The starting design is an antibody Fv set against a largely helical, lysine-rich face of its target, a Streptomyces protein containing a large ribosomal subunit protein bL12 C-terminal domain. All structures here are predicted, and each outcome reflects a calculated assessment of the interface rather than a measurement.

Target (possibly a single domain): MDMALLFLFPLLGLLAWNIESRIERVNRKVSRLERKIDLILDQLGLQEENPELARIADLARTGQKIKAIKAYREFTGEGLAEAKNAVERLATRA

Starting design: VH: EVQLQQSGTVLARPGTSVKMSCKASGYTFTGYQIHWVKQRPGQGLEWIGSIYPKNGVTNYKQKFKGKAKLTAVTSASTAYMEVNSLTNEDSAVYYCTREGDYVDFLYWGQGTLVTVSA VL: DIQMTQTTSSLSASLGDRVTIGCRASQDLRIYVNWYQQKPDGAVRLLIYYSSKLESGVPSRFSGSGSGTHFSLTISNLEQEDIGTYFCHQDWYDPDTFGSGTKLEIK

In silico complex, binder last:
């Protein structure tokens, strides 16, 4: 049949994989930056000013991780994995 | 693999207390909350309370405050529930369950049947 | 406390059927409803969480849907092993609450 279709399908797969890999790398860099900011805030003795984020952080630190994940998702609109990672980070910042 | 092994069937008299156990394995015991759930015969499930083994913090449904006592022994990876002043209303199957990453009740024990009779 | 209502207390269906079990909440729960199966021997397992997400190891013939105050669990291609009682559950508000259960029997 058409040889162009034979090459197009694998090419689209490689492109999609490349885009996904770049997104993952950006996500890892953002996570690393967030950790560094957290360390700076801890060094300066500063706390989250947003009342909802402060509430989410308190839930996370007291072991109510499930409630914190849900609250974070509702507040930010982010997905499950991102919310879980953020809550875990908040739970260790203290 | 995560497992919750509960203690065996208890036949008890009214006015006494029962203490049942929930031995956890396959995960870091201090990392997750343990919940307890009651099911009376022919009725639905009812949440009793929770304990976070890392720090011993408990939460109870209001009707079970003073009725149920949750404890945990981290060296034995075991959670306990004691139900005092038993009445016929306390005859039920009691489950322990461990929270998951996204839900309060992911892994379930096999249940402990408590029968209170004169 | 959030009331979870399962109006159908028992349901009888044939092997291979498609069955749907409903659950209504007294308040908006967003998507935070989970579904559990209790086998006749008393064993309980999670099927669906966050209204529609399938738990690992659960057959794909189970599916969930809904948001707000109306939720449903659907079992396609019913099998003998699906005998049991099905509970909806919410863990958005304290305390956790369950529906009264829907007992599923095979004709």
């Amino acid at each position: 049949m058409d040889m162009a279709l034979l090459f197009l399908f694998p090419l689209l797969g490689l492109l999609a994989w490349n885009i996904e890999s770049r997104i993952e790398r950006v996500n890892r860099k953002v996570s690393r930056l967030e950790r560094k900011i957290d360390l700076i805030l801890d060094q300066l003795g500063l706390q989250e000013e947003n009342p909802e984020l402060a509430r989410i952080a308190d839930l996370a630190r007291t072991g109510q991780k499930i409630k914190a994940i849900k609250a974070y998702r509702e507040f930010t609109g982010e997905g499950l994995a991102e919310a879980k990672n953020a809550v875990e980070r908040l739970a260790t910042r203290a | 693999e995560v497992q919750l092994q509960q203690s065996g069937t208890v036949l008890a008299r009214p006015g006494t207390s029962v203490k049942m156990s929930c031995k956890a394995s396959g995960y870091t015991f201090t990392g997750y909350q343990i919940h307890w759930v009651k099911q009376r015969p022919g009725q639905g499930l009812e949440w009793i309370g929770s304990i976070y083994p890392k720090n011993g913090v408990t939460n109870y449904k209001q009707k079970f405050k003073g009725k149920a006592k949750l404890t945990a022994v981290t060296s034995a990876s075991t959670a306990y529930m004691e139900v005092n002043s038993l009445t016929n209303e306390d005859s039920a199957v009691y489950y322990c369950t461990r929270e998951g990453d996204y839900v309060d009740f992911l892994y379930w024990g096999q249940g402990t049947l408590v029968t209170v009779s004169a | 406390d959030i009331q979870m209502t399962q109006t159908t207390s028992s349901l009888s269906a044939s092997l291979g059927d498609r069955v749907t079990i409903g659950c209504r909440a007294s308040q908006d729960l967003r998507i935070y409803v989970n579904w559990y199966q209790q086998k006749p021997d008393g064993a309980v397992r999670l099927l669906i969480y966050y209204s529609s997400k399938l738990e690992s190891g659960v057959p794909s013939r189970f599916s969930g849907s809904g948001s707000g105050t109306h939720f449903s669990l659907t079992i396609s291609n019913l099998e003998q092993e699906d005998i049991g009682t099905y509970f909806c559950h919410q863990d958005w508000y304290d305390p956790d609450t369950f529906g009264s259960g829907t007992k599923l029997e095979i004709k």

Numbering runs sequentially along each chain. Binder residues carry VH or VL; unprefixed residues belong to the target.

VH Gln33 and VH Tyr52 meet the loop at Gly63, while VH Tyr102 lies against Ile69, Leu80 and Lys84. VH Asp104 and VL Asp94 form salt bridges with Lys67, VL Asp91 with Lys70, and VL Arg30 with Glu74. Each step modifies the best design so far, called the parent sequence.

## Step 1: CDR-L2

Q: What does valine in place of VL Tyr50 do?

A: It ranks better and is carried forward. Tyrosine touched Lys70 and Leu80; valine keeps only Leu80, a suitably nonpolar partner. A backbone hydrogen bond to Lys70 passes from VL Asp91 to VH Tyr102, so the smaller side chain may let the neighboring loops settle differently.

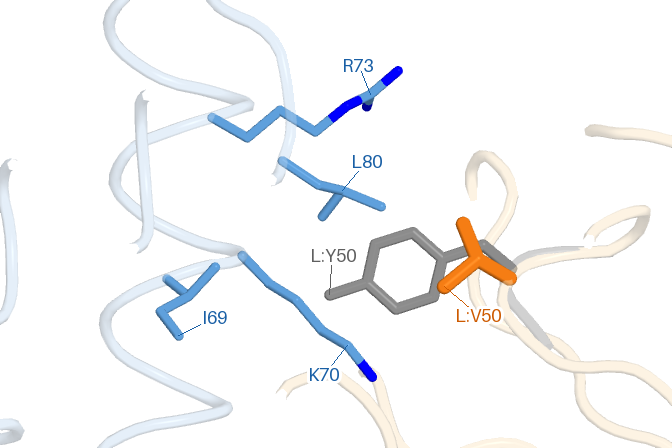
Valine in place of VL Tyr50 near Lys70 and Leu80, with old side chains gray, new ones orange and target residues blue. Here and below, any dashes link polar atoms that lie close in one sampled model; the description keeps to bonds found in a majority of the models.

## Step 2: CDR-H2 and CDR-H3

Q: What about lysine in place of VH Tyr52, phenylalanine in place of VH Asp101 and tyrosine in place of VH Val103?

A: The calculation strongly disfavors them. The original residues touched Gly63, Lys84 and, faintly, Ile66, respectively; the variant has no reliable placement. Adding positive charge and removing an acid may suit this basic surface poorly.

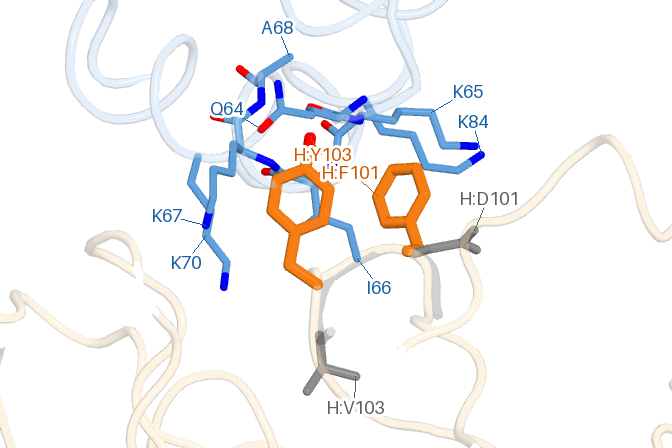
VH Phe101 and VH Tyr103 near Ile66 and Lys84, overlaid on the earlier pose.

## Step 3: Both second loops

Q: How do aspartate in place of VH Tyr52, threonine in place of VH Asn55 and phenylalanine in place of VL Lys53 fare?

A: They rank far worse, and the docking becomes uncertain. VH Asn55 had no steady contact, but the other substitutions replace the ring against Gly63 and a side chain against Leu80. Either could matter.

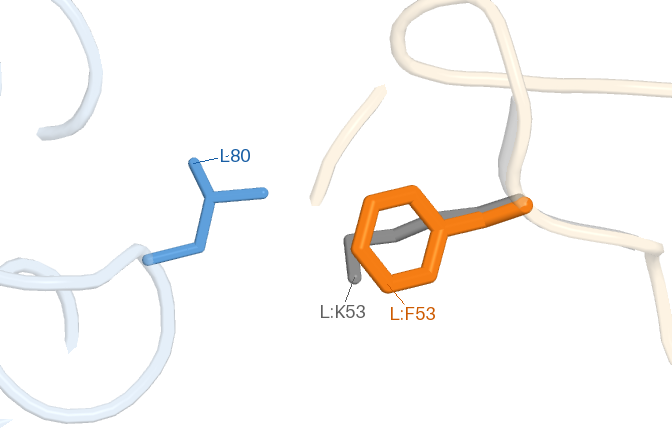
VL Phe53 near Leu80, overlaid on the earlier pose.

## Step 4: CDR-H2 and CDR-L2

Q: And phenylalanine in place of VH Tyr52, tyrosine in place of VH Asn59 and proline in place of VL Val50?

A: This set is heavily disfavored, with no dependable pose. Phenylalanine retains the ring that met Gly63, but proline may distort the loop beside Leu80, and tyrosine adds bulk where asparagine only grazed Gln64.

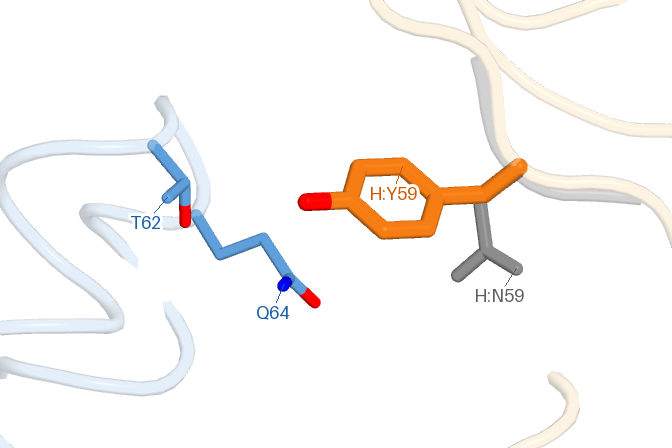
VH Tyr59 near Thr62 and Gln64, overlaid on the earlier pose.

## Step 5: CDR-L3

Q: Does phenylalanine in place of VL Tyr93 matter?

A: The ranking is about level, and the parent sequence stays. Neither ring contacts the target steadily, so the hydroxyl seems dispensable.

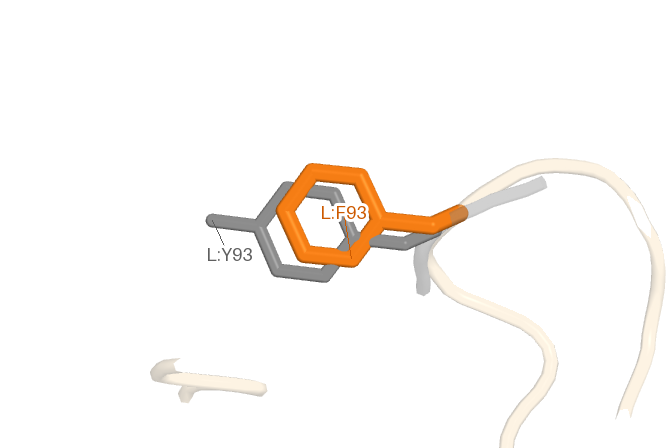
Phenylalanine in place of VL Tyr93, with no target residue close enough to draw.

## Step 6: The interface rim

Q: What follows from threonine in place of VH Asn55, tyrosine in place of VH Val57 and lysine in place of VL Ser52?

A: The design ranks much worse and cannot be placed confidently. Among these residues only VH Val57 even brushed the target, at Thr62. A ring might crowd that spot, but the contacts leave the drop unexplained.

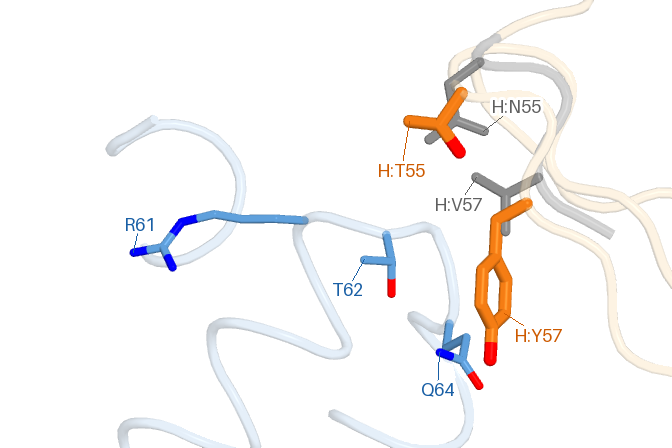
VH Tyr57 and VH Thr55 near Arg61, Thr62 and Gln64.

## Step 7: Both third loops

Q: What about aspartate in place of VH Glu99, glutamate in place of VH Asp104 and phenylalanine in place of VL Trp92?

A: The calculation favors them, and all three enter the parent sequence. VH Asp104 was only grazing Ile66 and Lys67; the longer glutamate packs against the first and forms a salt bridge with the second. VH Asp99 keeps the Ile66 contact, and VL Phe92 keeps Lys70 and Glu74 while releasing Ala71.

Elsewhere, VH Asn55 gains a hydrogen bond to the Arg61 backbone and VH Val57 settles against Thr62. VH Tyr102 trades Ile69 for Ala81, and VL Asp94 loses its bridge to Lys67. The acid's longer reach is a plausible contributor, though no substitution is isolated.

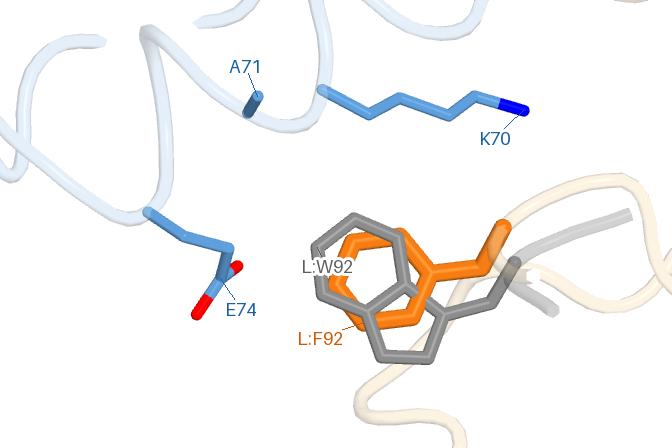
Phenylalanine in place of VL Trp92 beside Lys70, Ala71 and Glu74.

## Step 8: CDR-L3 revisited

Q: In this new setting, what does phenylalanine in place of VL Tyr93 do?

A: It ranks about the same and is not retained. Either ring merely skims Lys67, and new packing of VH Gln33 against Gly63 brings no evident advantage.

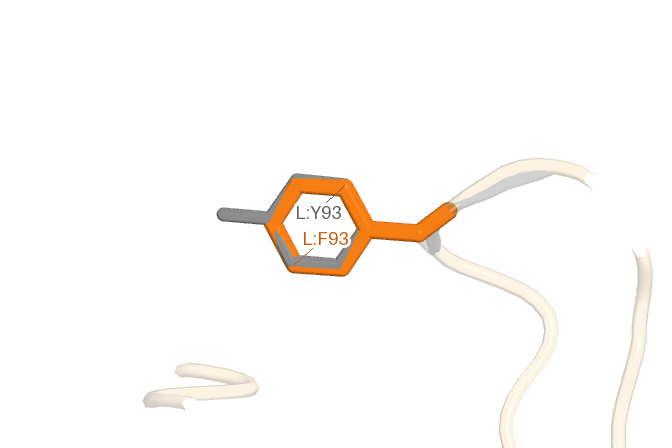
Phenylalanine in place of VL Tyr93, with no target residue within drawing range.

## Step 9: Two VH loops

Q: How about phenylalanine in place of VH Tyr52, alanine in place of VH Asp99 and proline in place of VH Val103?

A: They rank far worse, leaving the pose unresolved. VH Tyr52 lay against Thr62 and Gly63, while the other two bordered Ile66. The missing hydroxyl, the lost acid or a proline-constrained CDR-H3 could each be responsible.

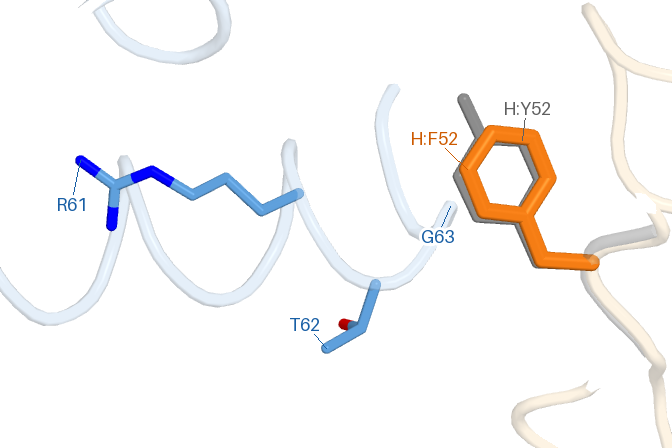
VH Phe52 near Arg61, Thr62 and Gly63, overlaid on the earlier pose.

## Step 10: Aromatic positions

Q: What comes of glycine in place of VH Tyr52, arginine in place of VH Tyr102 and tyrosine in place of VL Phe92?

A: The variant is sharply disfavored, with no trustworthy docking. Glycine removes the ring against Thr62 and Gly63, and arginine brings positive charge to the patch of Leu80, Ala81 and Lys84. The hydroxyl added near Lys70 and Glu74 seems the milder change.

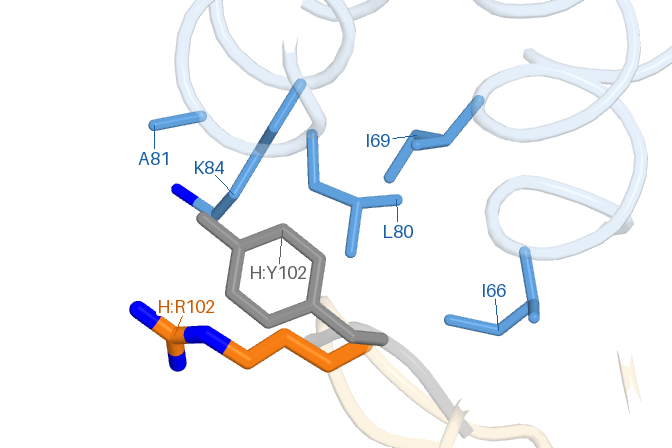
VH Arg102 near Leu80, Ala81 and Lys84, overlaid on the earlier pose.

## Step 11: CDR-H3 and CDR-L1

Q: What about serine in place of VH Asp101, tryptophan in place of VH Tyr102 and tryptophan in place of VL Arg30?

A: Together they rank much worse, and no firm pose emerges. The acid beside Lys84 and the charged partner of Glu74 both disappear, and the larger ring may fit poorly against Leu80 and Ala81.

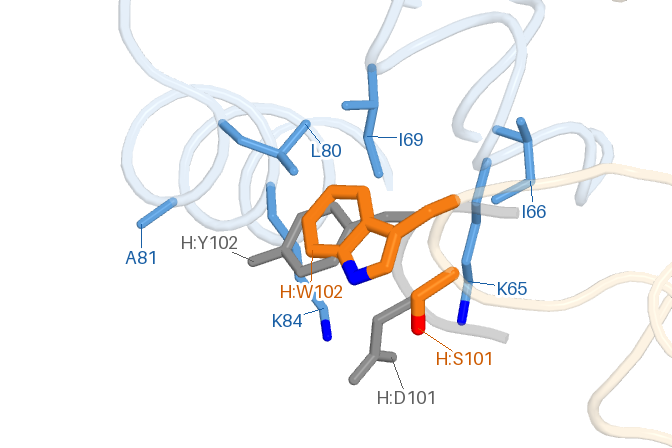
VH Trp102 and VH Ser101 near Ile69, Leu80 and Lys84.

## Step 12: Charged side chains

Q: How do glutamate in place of VH Asp99, arginine in place of VH Tyr102 and lysine in place of VL Tyr32 fare?

A: The calculation weighs heavily against them and finds no convincing placement. Glutamate sat against Ile66 in the starting design, so suspicion falls on the two tyrosines. VL Tyr32 packed on Lys70 and hydrogen-bonded to Arg73 and Glu74; both replacements put cations near target cations.

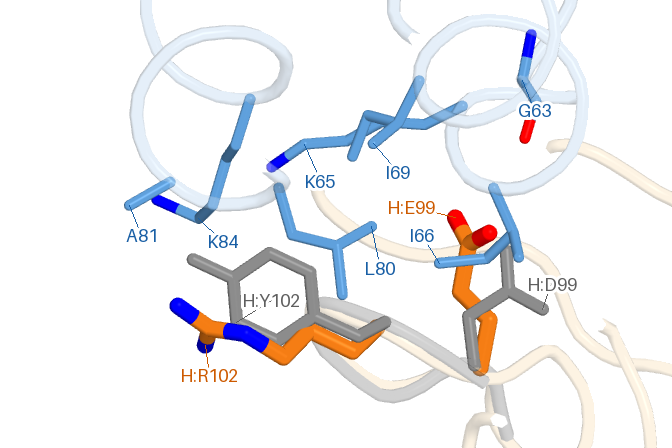
VH Arg102 and VH Glu99 near Ile66, Leu80 and Lys84, overlaid on the earlier pose.

## Step 13: CDR-L1 and CDR-L3

Q: And tyrosine in place of VL Ile31, tryptophan in place of VL Tyr32 and glutamine in place of VL Asp91?

A: This ranks far worse. Both new rings pack against Arg73, but the hydrogen bond to it is gone. Neutral glutamine loses the Lys70 salt bridge and the backbone hydrogen bond to Lys67, and VL Val50 leaves Leu80. These losses apparently outweigh the gains, which include a bridge from VH Asp101 to Lys65.

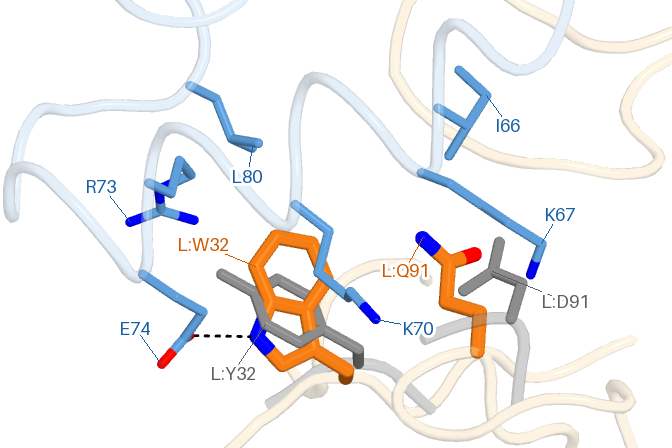
VL Trp32 and VL Gln91 near Lys67, Lys70, Arg73 and Glu74.

## Step 14: CDR-H2 and CDR-L3

Q: What about alanine in place of VH Val57, phenylalanine in place of VL Tyr93 and serine in place of VL Asp94?

A: The combination ranks better and becomes the parent sequence. Alanine still meets Thr62, and serine packs against Lys67, which aspartate only brushed. VH Gln33 gains packing on Gly63, while VL Lys53 leaves Leu80. Since phenylalanine alone made little difference, the smaller side chains probably help, perhaps through a closer fit.

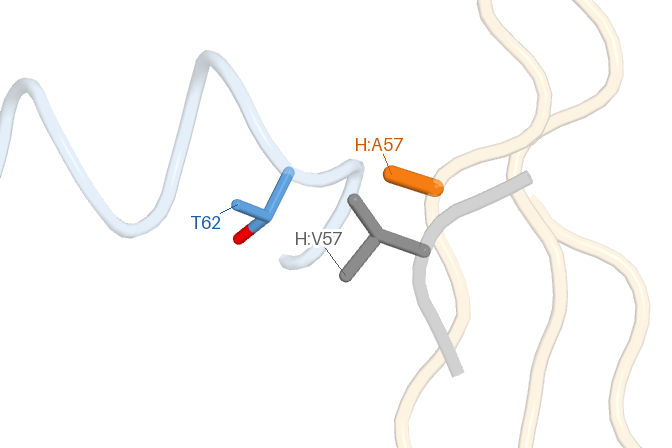
Alanine in place of VH Val57 beside Thr62.

## Step 15: Two VL loops

Q: What follows from glycine in place of VL Arg30, glycine in place of VL Tyr32 and glutamate in place of VL Asp96?

A: The result is strongly disfavored, its pose uncertain. The glycines strip away a salt bridge and a hydrogen bond to Glu74, and may loosen the loop. That seems costlier than lengthening an acid paired with Lys67.

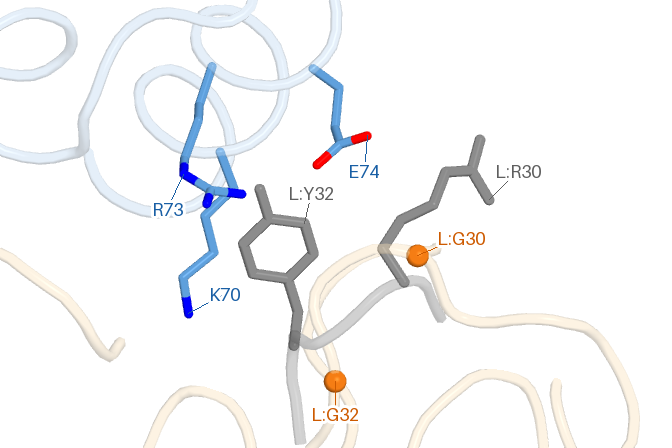
VL Gly30 and VL Gly32 near Lys70, Arg73 and Glu74, overlaid on the earlier pose.

## Step 16: Around Ile66 and Lys67

Q: How about serine in place of VH Asp99, isoleucine in place of VH Glu104 and threonine in place of VL Ser94?

A: They rank much worse, without a credible docking. Two acids that touched Ile66 are removed, one also bridging to Lys67, and threonine adds a branch near that lysine. Lost charge pairing is a likely cause.

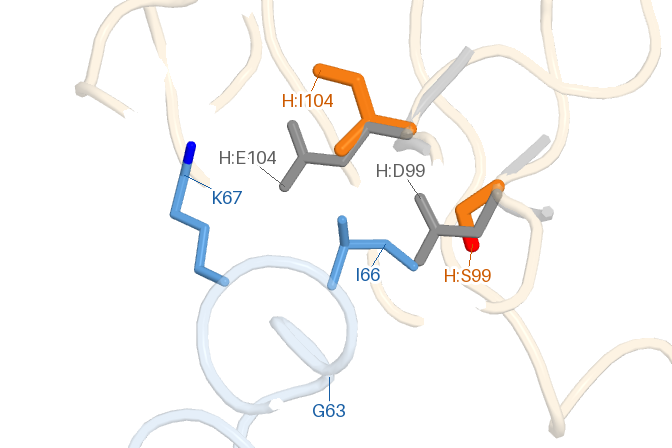
VH Ile104 and VH Ser99 near Ile66 and Lys67.

## Step 17: CDR-H3 and CDR-L3

Q: What do asparagine in place of VH Asp99, lysine in place of VH Tyr102 and leucine in place of VL Phe93 do?

A: The calculation disfavors them by a wide margin. Lysine keeps Leu80 and the backbone hydrogen bond to Lys70 but loses Ala81 and Lys84. Asparagine only grazes Ile66, and leucine remains peripheral. Hydrogen bonds to Arg61 and Arg73 also vanish, suggesting a wider loosening despite a new contact with Gln64.

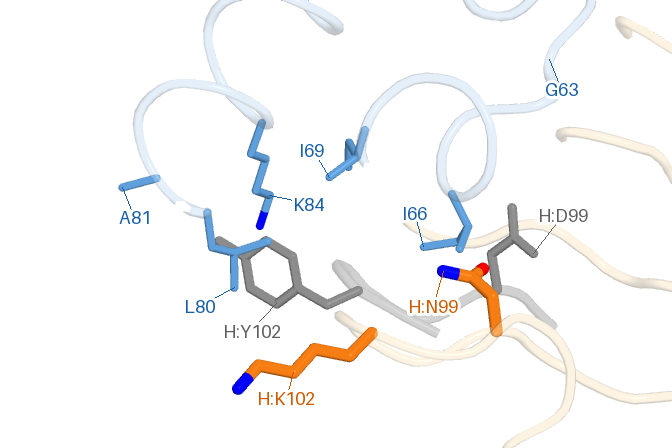
VH Lys102 and VH Asn99 near Ile66, Leu80, Ala81 and Lys84.

## The resulting design

The best design comes from step 14 and ranks far better than the start, with a confidently predicted interface. It carries VH Ala57, VH Asp99, VH Glu104, VL Val50, VL Phe92, VL Phe93 and VL Ser94.

Final sequence: VH: EVQLQQSGTVLARPGTSVKMSCKASGYTFTGYQIHWVKQRPGQGLEWIGSIYPKNGATNYKQKFKGKAKLTAVTSASTAYMEVNSLTNEDSAVYYCTRDGDYVEFLYWGQGTLVTVSA VL: DIQMTQTTSSLSASLGDRVTIGCRASQDLRIYVNWYQQKPDGAVRLLIYVSSKLESGVPSRFSGSGSGTHFSLTISNLEQEDIGTYFCHQDFFSPDTFGSGTKLEIK

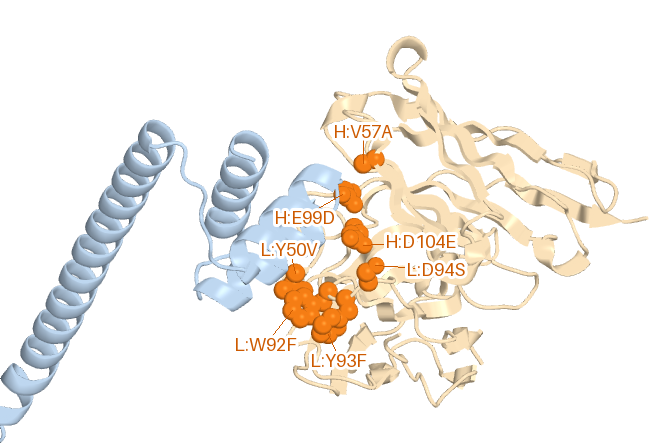
The final complex, with the target pale blue, the binder pale orange and side chains differing from the start as orange spheres.

## What this target wants

The predictions favor acids that reach the target's lysines: VH Glu104 and VL Asp96 for Lys67, and VL Asp91 for Lys70. VH Asp99 and VH Asp101 add contacts with Ile66 and Lys84, while VL Arg30 supplies the opposite charge for Glu74.

The favored designs keep three tyrosines: VH Tyr52 on Thr62 and Gly63, VH Tyr102 across Leu80, Ala81 and Lys84, and VL Tyr32 at Lys70, Arg73 and Glu74. Every variant replacing one ranks far worse, although always alongside other substitutions. VL Phe92 provides another ring against Lys70 and Glu74.

Around these, the calculation prefers compact side chains: VL Val50 against Leu80 and, as part of a combination, VH Ala57 and VL Ser94. The changes it appears to disfavor are added cations facing this basic surface, loss of salt-bridging residues, and glycine or proline at contact positions.